# Fitting a nanobody to a patchwork of charge and grease

A surface that mixes oily side chains with acids and bases is awkward to bind. The oily parts are best shielded from water, but covering them can bury a nearby charge without a partner. That was the problem at this site on a DUF4926 domain-containing protein from Ferruginibacter. None of the nanobodies below was made or tested, and all structures and binding effects are predictions.

Target sequence: MKYSTGQIVTLLNTEYKPAGRAVICRYEKNSHKYEVDFIYPDREKADKITVPEERLILVSDYVHS

Starting nanobody: QVQLVESGGGLVQAGGSLRLSCAASGRTSRIYVMGWFRQAPGKERESVAAINFILDSTHYADSVKGRFTISRDNSKNTVYLQMNSLKPEDTAVYYCAASNRVNDYAEEAFPYWGQGTQVTVSS

Co-folded model of the target and the binder:
């Protein structure tokens, strides 16, 4: 597993451009995807979605670029 | 901050087809869902179809499944609604809408709306 539960990551859209911030909930082994909480800057409640690992990057990598 | 412009509405015979287009412009980087709603005279506005750009998924009202297809042109921020086998009960004003929610398709989740385009299906 590349990411751990509670880790903050950047979600990429289908064109692999940043789409927002997410928090790792769990890894779904059968589908090879992560369930994440998608974080909104103007709402306290997150939306839960499931995305492939390649749609995620480390926040630190994005911030340094 | 997002502008939506619909086109493609008109008058068509029952059994016919129309293709609606919706072009999004402005600050579209946080638009995760686009969809179509419709409102017939004297009725509440209802969801017709939606496309989710994050999950790569499409969603349809039961009344249009198998007849309508939503699709997207990624390079132009344009969404299409192909409407086949049209019926008089499909007559309505069709609205394009856009959402900054990644997994909520209720009308309330859509802050951005087009002006609407009339579709009239004659018997």
């Amino acid at each position: 597993m590349k990411y751990s539960t509670g880790q903050i990551v950047t979600l990429l859209n289908t064109e692999y451009k940043p789409a927002g911030r997410a928090v790792i909930c769990r890894y779904e082994k059968n589908s090879h995807k992560y369930e994440v909480d998608f974080i909104y800057p103007d709402r306290e409640k997150a939306d839960k979605i499931t995305v492939p690992e390649e749609r995620l990057i480390l926040v630190s990598d994005y911030v340094h670029s | 901050q997002v502008q939506l412009v619909e086109s493609g509405g008109g008058l068509v015979q029952a059994g016919g087809s129309l293709r609606l287009s919706c072009a999004a412009s402005g600050r579209t980087s946080r638009i995760y869902v686009m969809g179509w709603f419709r409102q017939a005279p004297g009725k509440e506005r209802e969801s017709v179809a939606a496309i989710n750009f994050i999950l790569d998924s499409t969603h349809y009202a039961d009344s249009v499944k198998g007849r309508f297809t939503i699709s997207r042109d990624n390079s132009k921020n344009t969404v299409y609604l192909q409407m086949n086998s049209l019926k008089p009960e499909d007559t309505a004003v069709y609205y394009c809408a856009a959402s900054n929610r990644v997994n909520d398709y209720a009308e309330e989740a859509f802050p951005y709306w087009g002006q609407g385009t009339q579709v009239t299906v004659s018997s």

Residues are numbered sequentially along each chain, without an antibody numbering scheme. Initially, the nanobody's CDR1 reached the target's A19, F38 and P41, its CDR2 met T14, I49 and R55, and its CDR3 lay along a stretch from F38 to I49. Each candidate carried mutations in the parent, the best design up to that point.

## Y32->I and R101->I

The Y32->I, R101->I variant was predicted to be a far weaker binder than the parent. In CDR1, Y32 had hydrogen-bonded to the backbone of the target's A19 and rested against F38. In CDR3, R101 had formed a salt bridge with the target's D47. Isoleucine can supply neither polar interaction, and the candidate could not be placed reliably on the target. Either mutation could have been responsible.

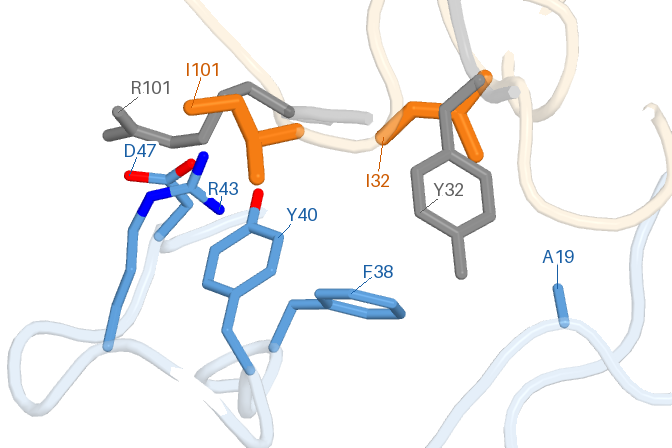
Y32->I and R101->I overlaid on the parent's pose near A19, F38, R43 and D47, with old side chains gray, new ones orange and target residues blue. These views use one predicted model apiece and draw its polar contacts as dashes; only those that persist from model to model count as bonds in the text.

## R30->I and N103->V

For R30->I with N103->V, the model expected binding to hold about level. Position 30 in CDR1 lost its contact with the target's P41. In CDR3, N103 had hydrogen-bonded to the backbone of the target's K48 and touched I49, whereas valine leaned on D47. Those contacts may have been worth little, or the changes may have offset each other. The parent stayed.

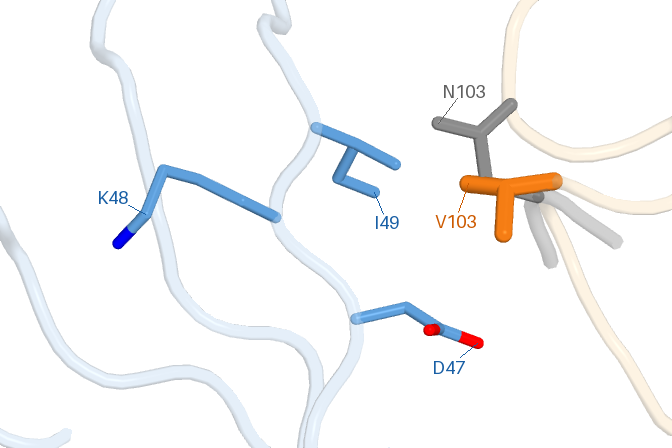
N103->V beside the target's D47, K48 and I49.

## F53->Y and R101->D

Introducing F53->Y and R101->D increased the predicted affinity. R101 had paired with the target's D47 but also pressed against the like-charged R43. Aspartate reversed the arrangement, forming salt bridges with R43 and K45 and a hydrogen bond to Y40, though it now sat near the acidic D47. In CDR2, F53 had only grazed the target's T14 and R55, while Y53 used its backbone to hydrogen-bond with T14.

Elsewhere, the nanobody's R30 gained a salt bridge to the target's D42, and framework residue R72 gained one to E15. Better charge matching is a plausible explanation, although neither mutation was tried alone. This candidate became the parent.

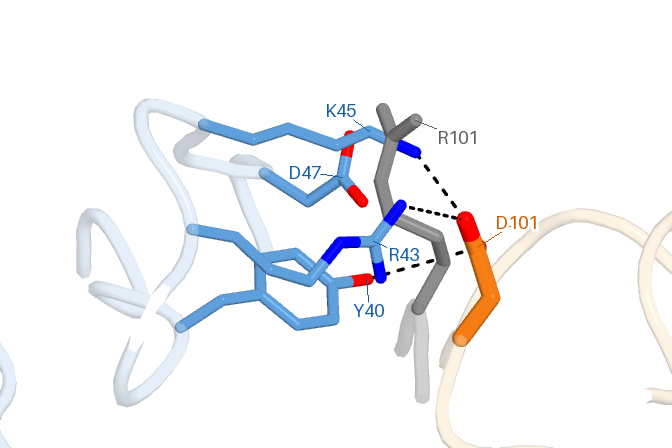
R101->D among the target's Y40, R43, K45 and D47.

## N103->I

The N103->I variant was a much weaker binder than its parent in the prediction. By now N103 only brushed the target's Y40, D47, K48 and I49, yet isoleucine left no dependable binding pose. Such light contacts do not explain the loss, especially as the similar valine had been tolerated alongside R30->I in the earlier parent.

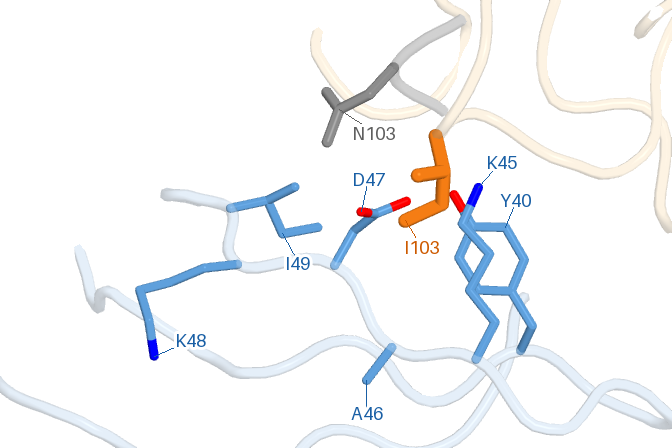
N103->I overlaid on the parent's pose near the target's Y40, D47, K48 and I49.

## I54->P and N100->W

For I54->P with N100->W, binding was expected to fall sharply. I54 in CDR2 had nestled against the target's L11 and N13 and hydrogen-bonded through its backbone to R55. The backbone of N100 in CDR3 had bonded to the target's R43. Proline restricts a loop's shape and tryptophan needs considerable room, so either might have disturbed these bonds. No trustworthy pose emerged.

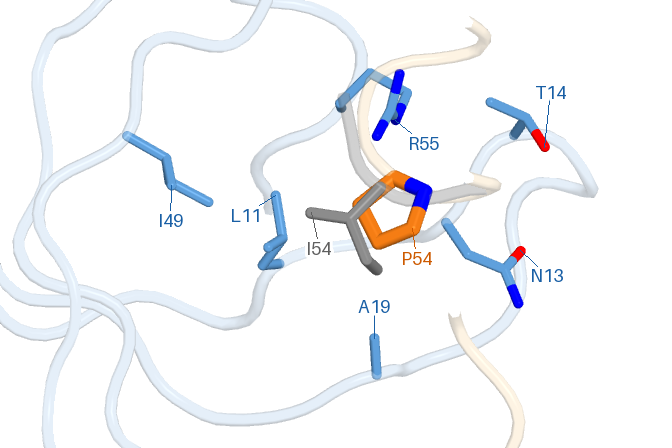
I54->P overlaid on the parent's pose near the target's L11, N13 and R55.

## Y32->V and N103->Y

Introducing Y32->V and N103->Y greatly decreased the computed affinity, and the pose became uncertain. Valine removed the ring that had lain against the target's A19, F38 and Y40, along with the hydrogen bond to A19. Tyrosine added bulk at the lightly engaged position 103. The pair alone could not show which mattered more.

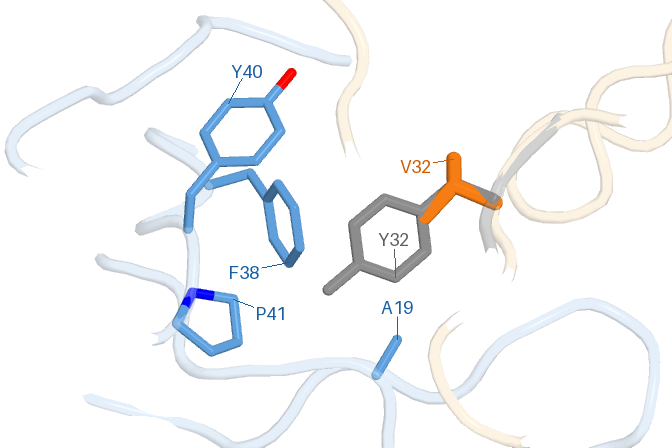
Y32->V overlaid on the parent's pose near the target's A19, F38 and Y40.

## L55->I

The L55->I variant was predicted to bind far more weakly than the parent. Both side chains at this CDR2 position touched the target's I49, and the losses appeared elsewhere: the nanobody's Y32 no longer hydrogen-bonded to A19, nor Y53 to T14. Isoleucine branches closer to the backbone than leucine does, which may have shifted how the loops sat.

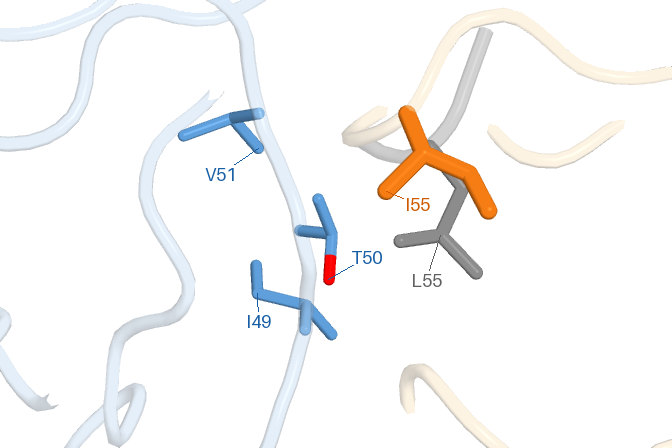
L55->I beside the target's I49, T50 and V51.

## D101->G and N103->G

For D101->G with N103->G, the model expected a steep drop in binding. Glycine removed the carboxylate that had engaged the target's Y40, R43 and K45, and both mutations probably made CDR3 floppier. Lost charge pairing, added flexibility or both could explain why no reliable pose was found.

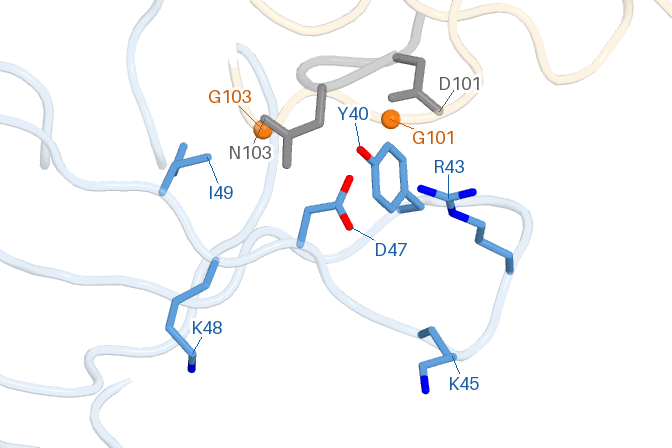
D101->G and N103->G near the target's Y40, R43, K45 and D47.

## Y32->V

Introducing Y32->V by itself cut the predicted affinity drastically and left the pose unresolved. This mutation therefore needed no help from N103->Y to do damage. Valine is probably too short to cover the target's F38 and Y40, and it has no hydroxyl to offer the backbone of A19.

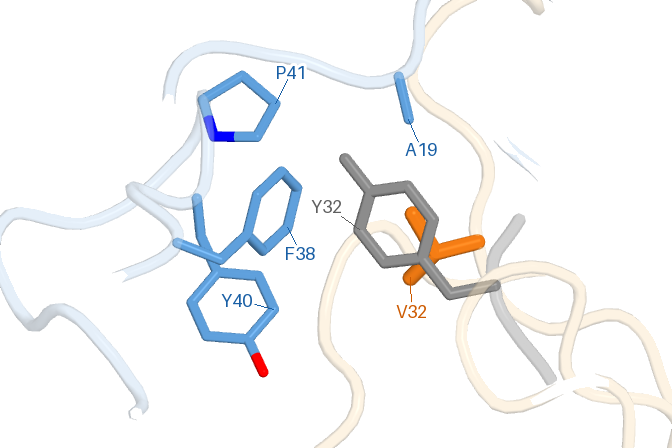
Y32->V near the target's A19, F38 and Y40.

## D56->N and N103->F

The D56->N, N103->F variant was modelled as a far weaker binder than the parent, without a credible pose. D56 in CDR2 had rested on the target's T14, and asparagine kept its size while removing its charge. Phenylalanine put a large ring where N103 had skimmed the target around D47 and K48. Their effects could not be separated.

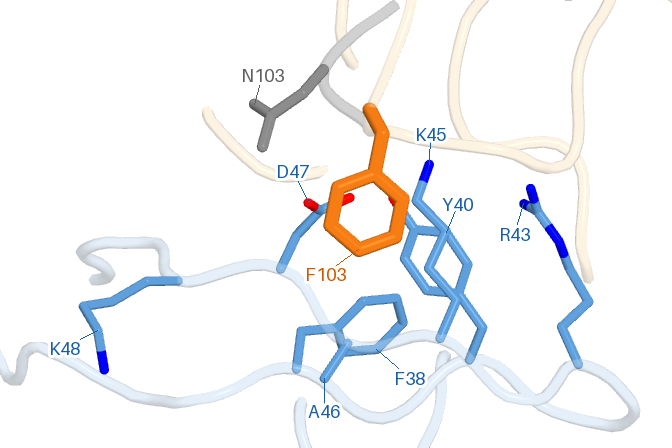
N103->F overlaid on the parent's pose near the target's Y40, D47 and K48.

## Y53->R and N103->G

For Y53->R with N103->G, predicted binding fell a long way, and the nanobody had no settled placement. Y53 had held the target's T14 through backbone hydrogen bonds, which arginine could in principle also make. Its positive charge near the target's R55, or a looser CDR3 from the glycine, might have been the trouble.

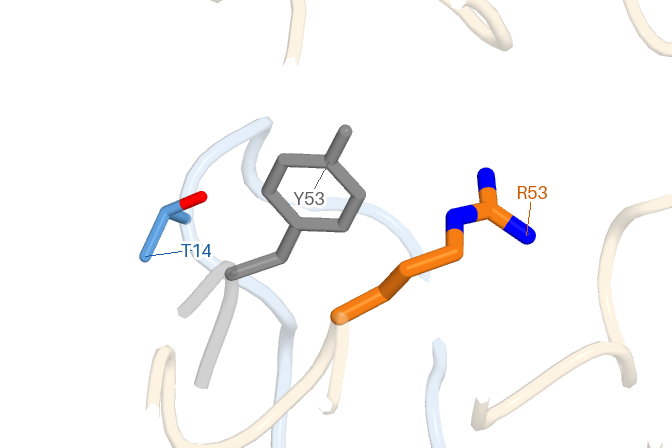
Y53->R beside the target's T14.

## Y53->N and A106->G

Introducing Y53->N and A106->G raised the predicted affinity. N53 kept the backbone-to-backbone hydrogen bond with the target's T14, suggesting that this bond did not need a ring. Position 106 in CDR3 made no consistent target contact before or after, and the nanobody's R72 lay less snugly against E15. The contacts do not explain the gain, but both mutations passed into the new parent.

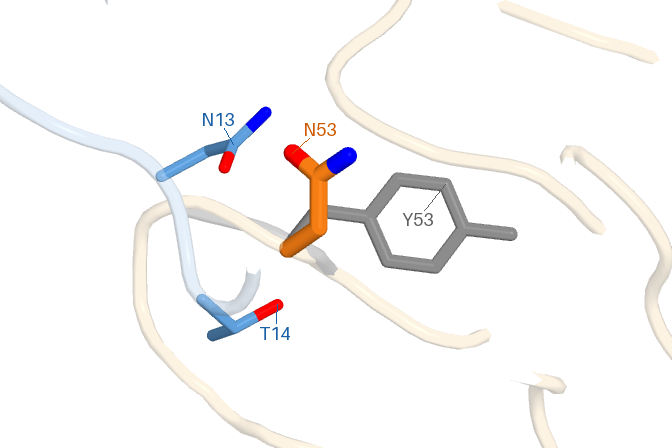
Y53->N beside the target's N13 and T14.

## N100->M

The N100->M variant was predicted to be a stronger binder than the parent. Methionine retained the backbone hydrogen bond to the target's R43 and added no new contact. However, the nanobody's neighboring D101 was no longer close to the target's D47, so a small adjustment of CDR3 may have eased their repulsion. M100 was carried forward.

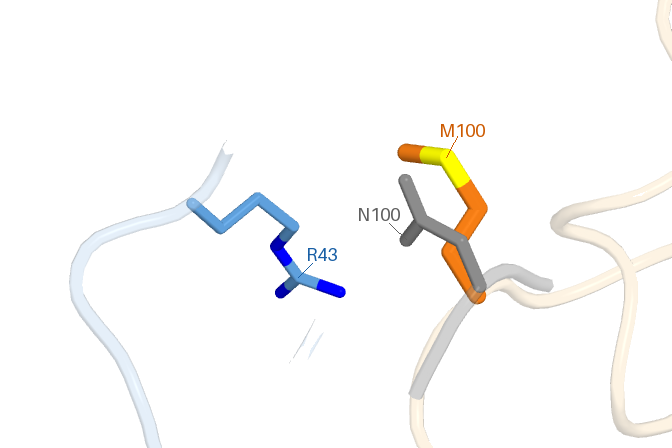
N100->M beside the target's R43.

## R30->N and N53->F

For R30->N with N53->F, the model expected binding to fall heavily. R30 had lain against the target's P41 and formed a salt bridge with D42, while asparagine hardly reached either. F53 still hydrogen-bonded to the target's T14 but lacked a backbone bond that N53 had been making to R55. The lost salt bridge is a natural suspect, though R30->N was not isolated.

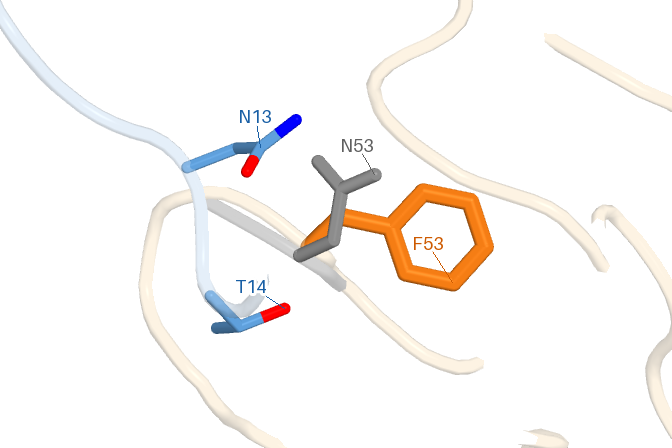
N53->F beside the target's N13 and T14.

## V102->M and N103->H

Introducing V102->M and N103->H lowered the computed affinity by a wide margin. V102 in CDR3 had fitted against the target's F38, Y40 and D47. Methionine kept the aromatic contacts and the backbone bond to Y40 but traded D47 for I49, while H103 settled against D47. The nanobody's D101 was again close to D47, so the larger side chains may have restored that repulsion.

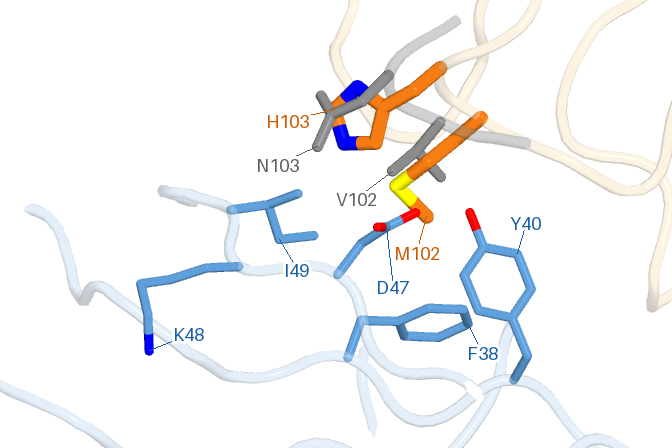
V102->M and N103->H among the target's F38, Y40, D47 and I49.

## Y32->L

The Y32->L variant was predicted to bind much more weakly than the parent, with no convincing pose. Leucine is larger than valine, but it too lacks a flat ring for the target's F38 and Y40 and a hydroxyl for A19. Greasiness alone was apparently not enough here.

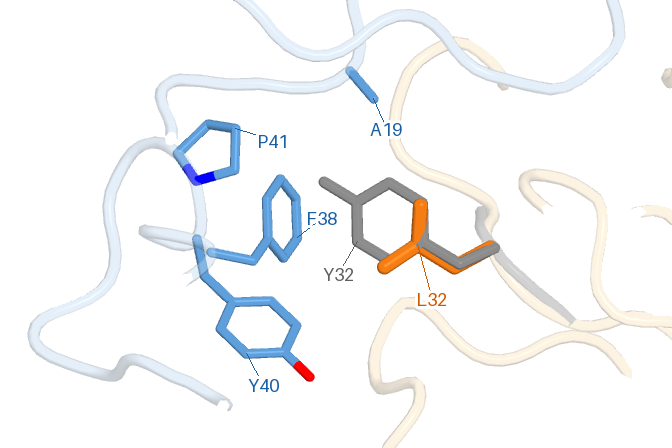
Y32->L overlaid on the parent's pose near the target's A19, F38 and Y40.

## What the target wants

The best design was the candidate that added N100->M. It differed from the start by F53->N, N100->M, R101->D and A106->G, and its predicted binding was far stronger, with a confidently modelled interface.

Final nanobody: QVQLVESGGGLVQAGGSLRLSCAASGRTSRIYVMGWFRQAPGKERESVAAINNILDSTHYADSVKGRFTISRDNSKNTVYLQMNSLKPEDTAVYYCAASMDVNDYGEEAFPYWGQGTQVTVSS

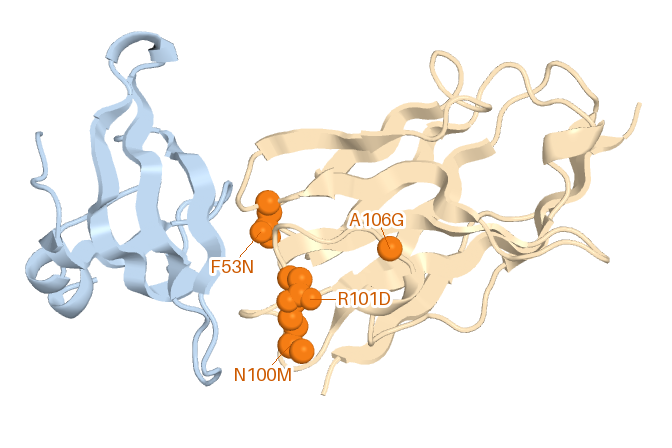
The final complex, with the target pale blue, the nanobody pale orange and side chains that differ from the start as orange spheres.

The predictions favor covering the target's F38 and Y40 with a tyrosine at nanobody position 32, which also bonds to A19, and a compact valine at 102. They favor complementary charges around that patch: D101 for the target's R43 and K45, R30 for D42, and R72 for E15. Methionine was preferred to asparagine at 100, possibly because it helps keep D101 away from the target's D47.

In CDR2, the favored design uses the backbones of N53 and I54 to hold the target's T14 and R55, with the I54 side chain against L11 and leucine at 55 against I49. The clearest things to avoid are aliphatic replacements for Y32 and isoleucine at 55 or 103. More tentatively, the predictions favor keeping N103 despite its faint contacts: every replacement made after D101 arrived fared badly, though most came with another mutation.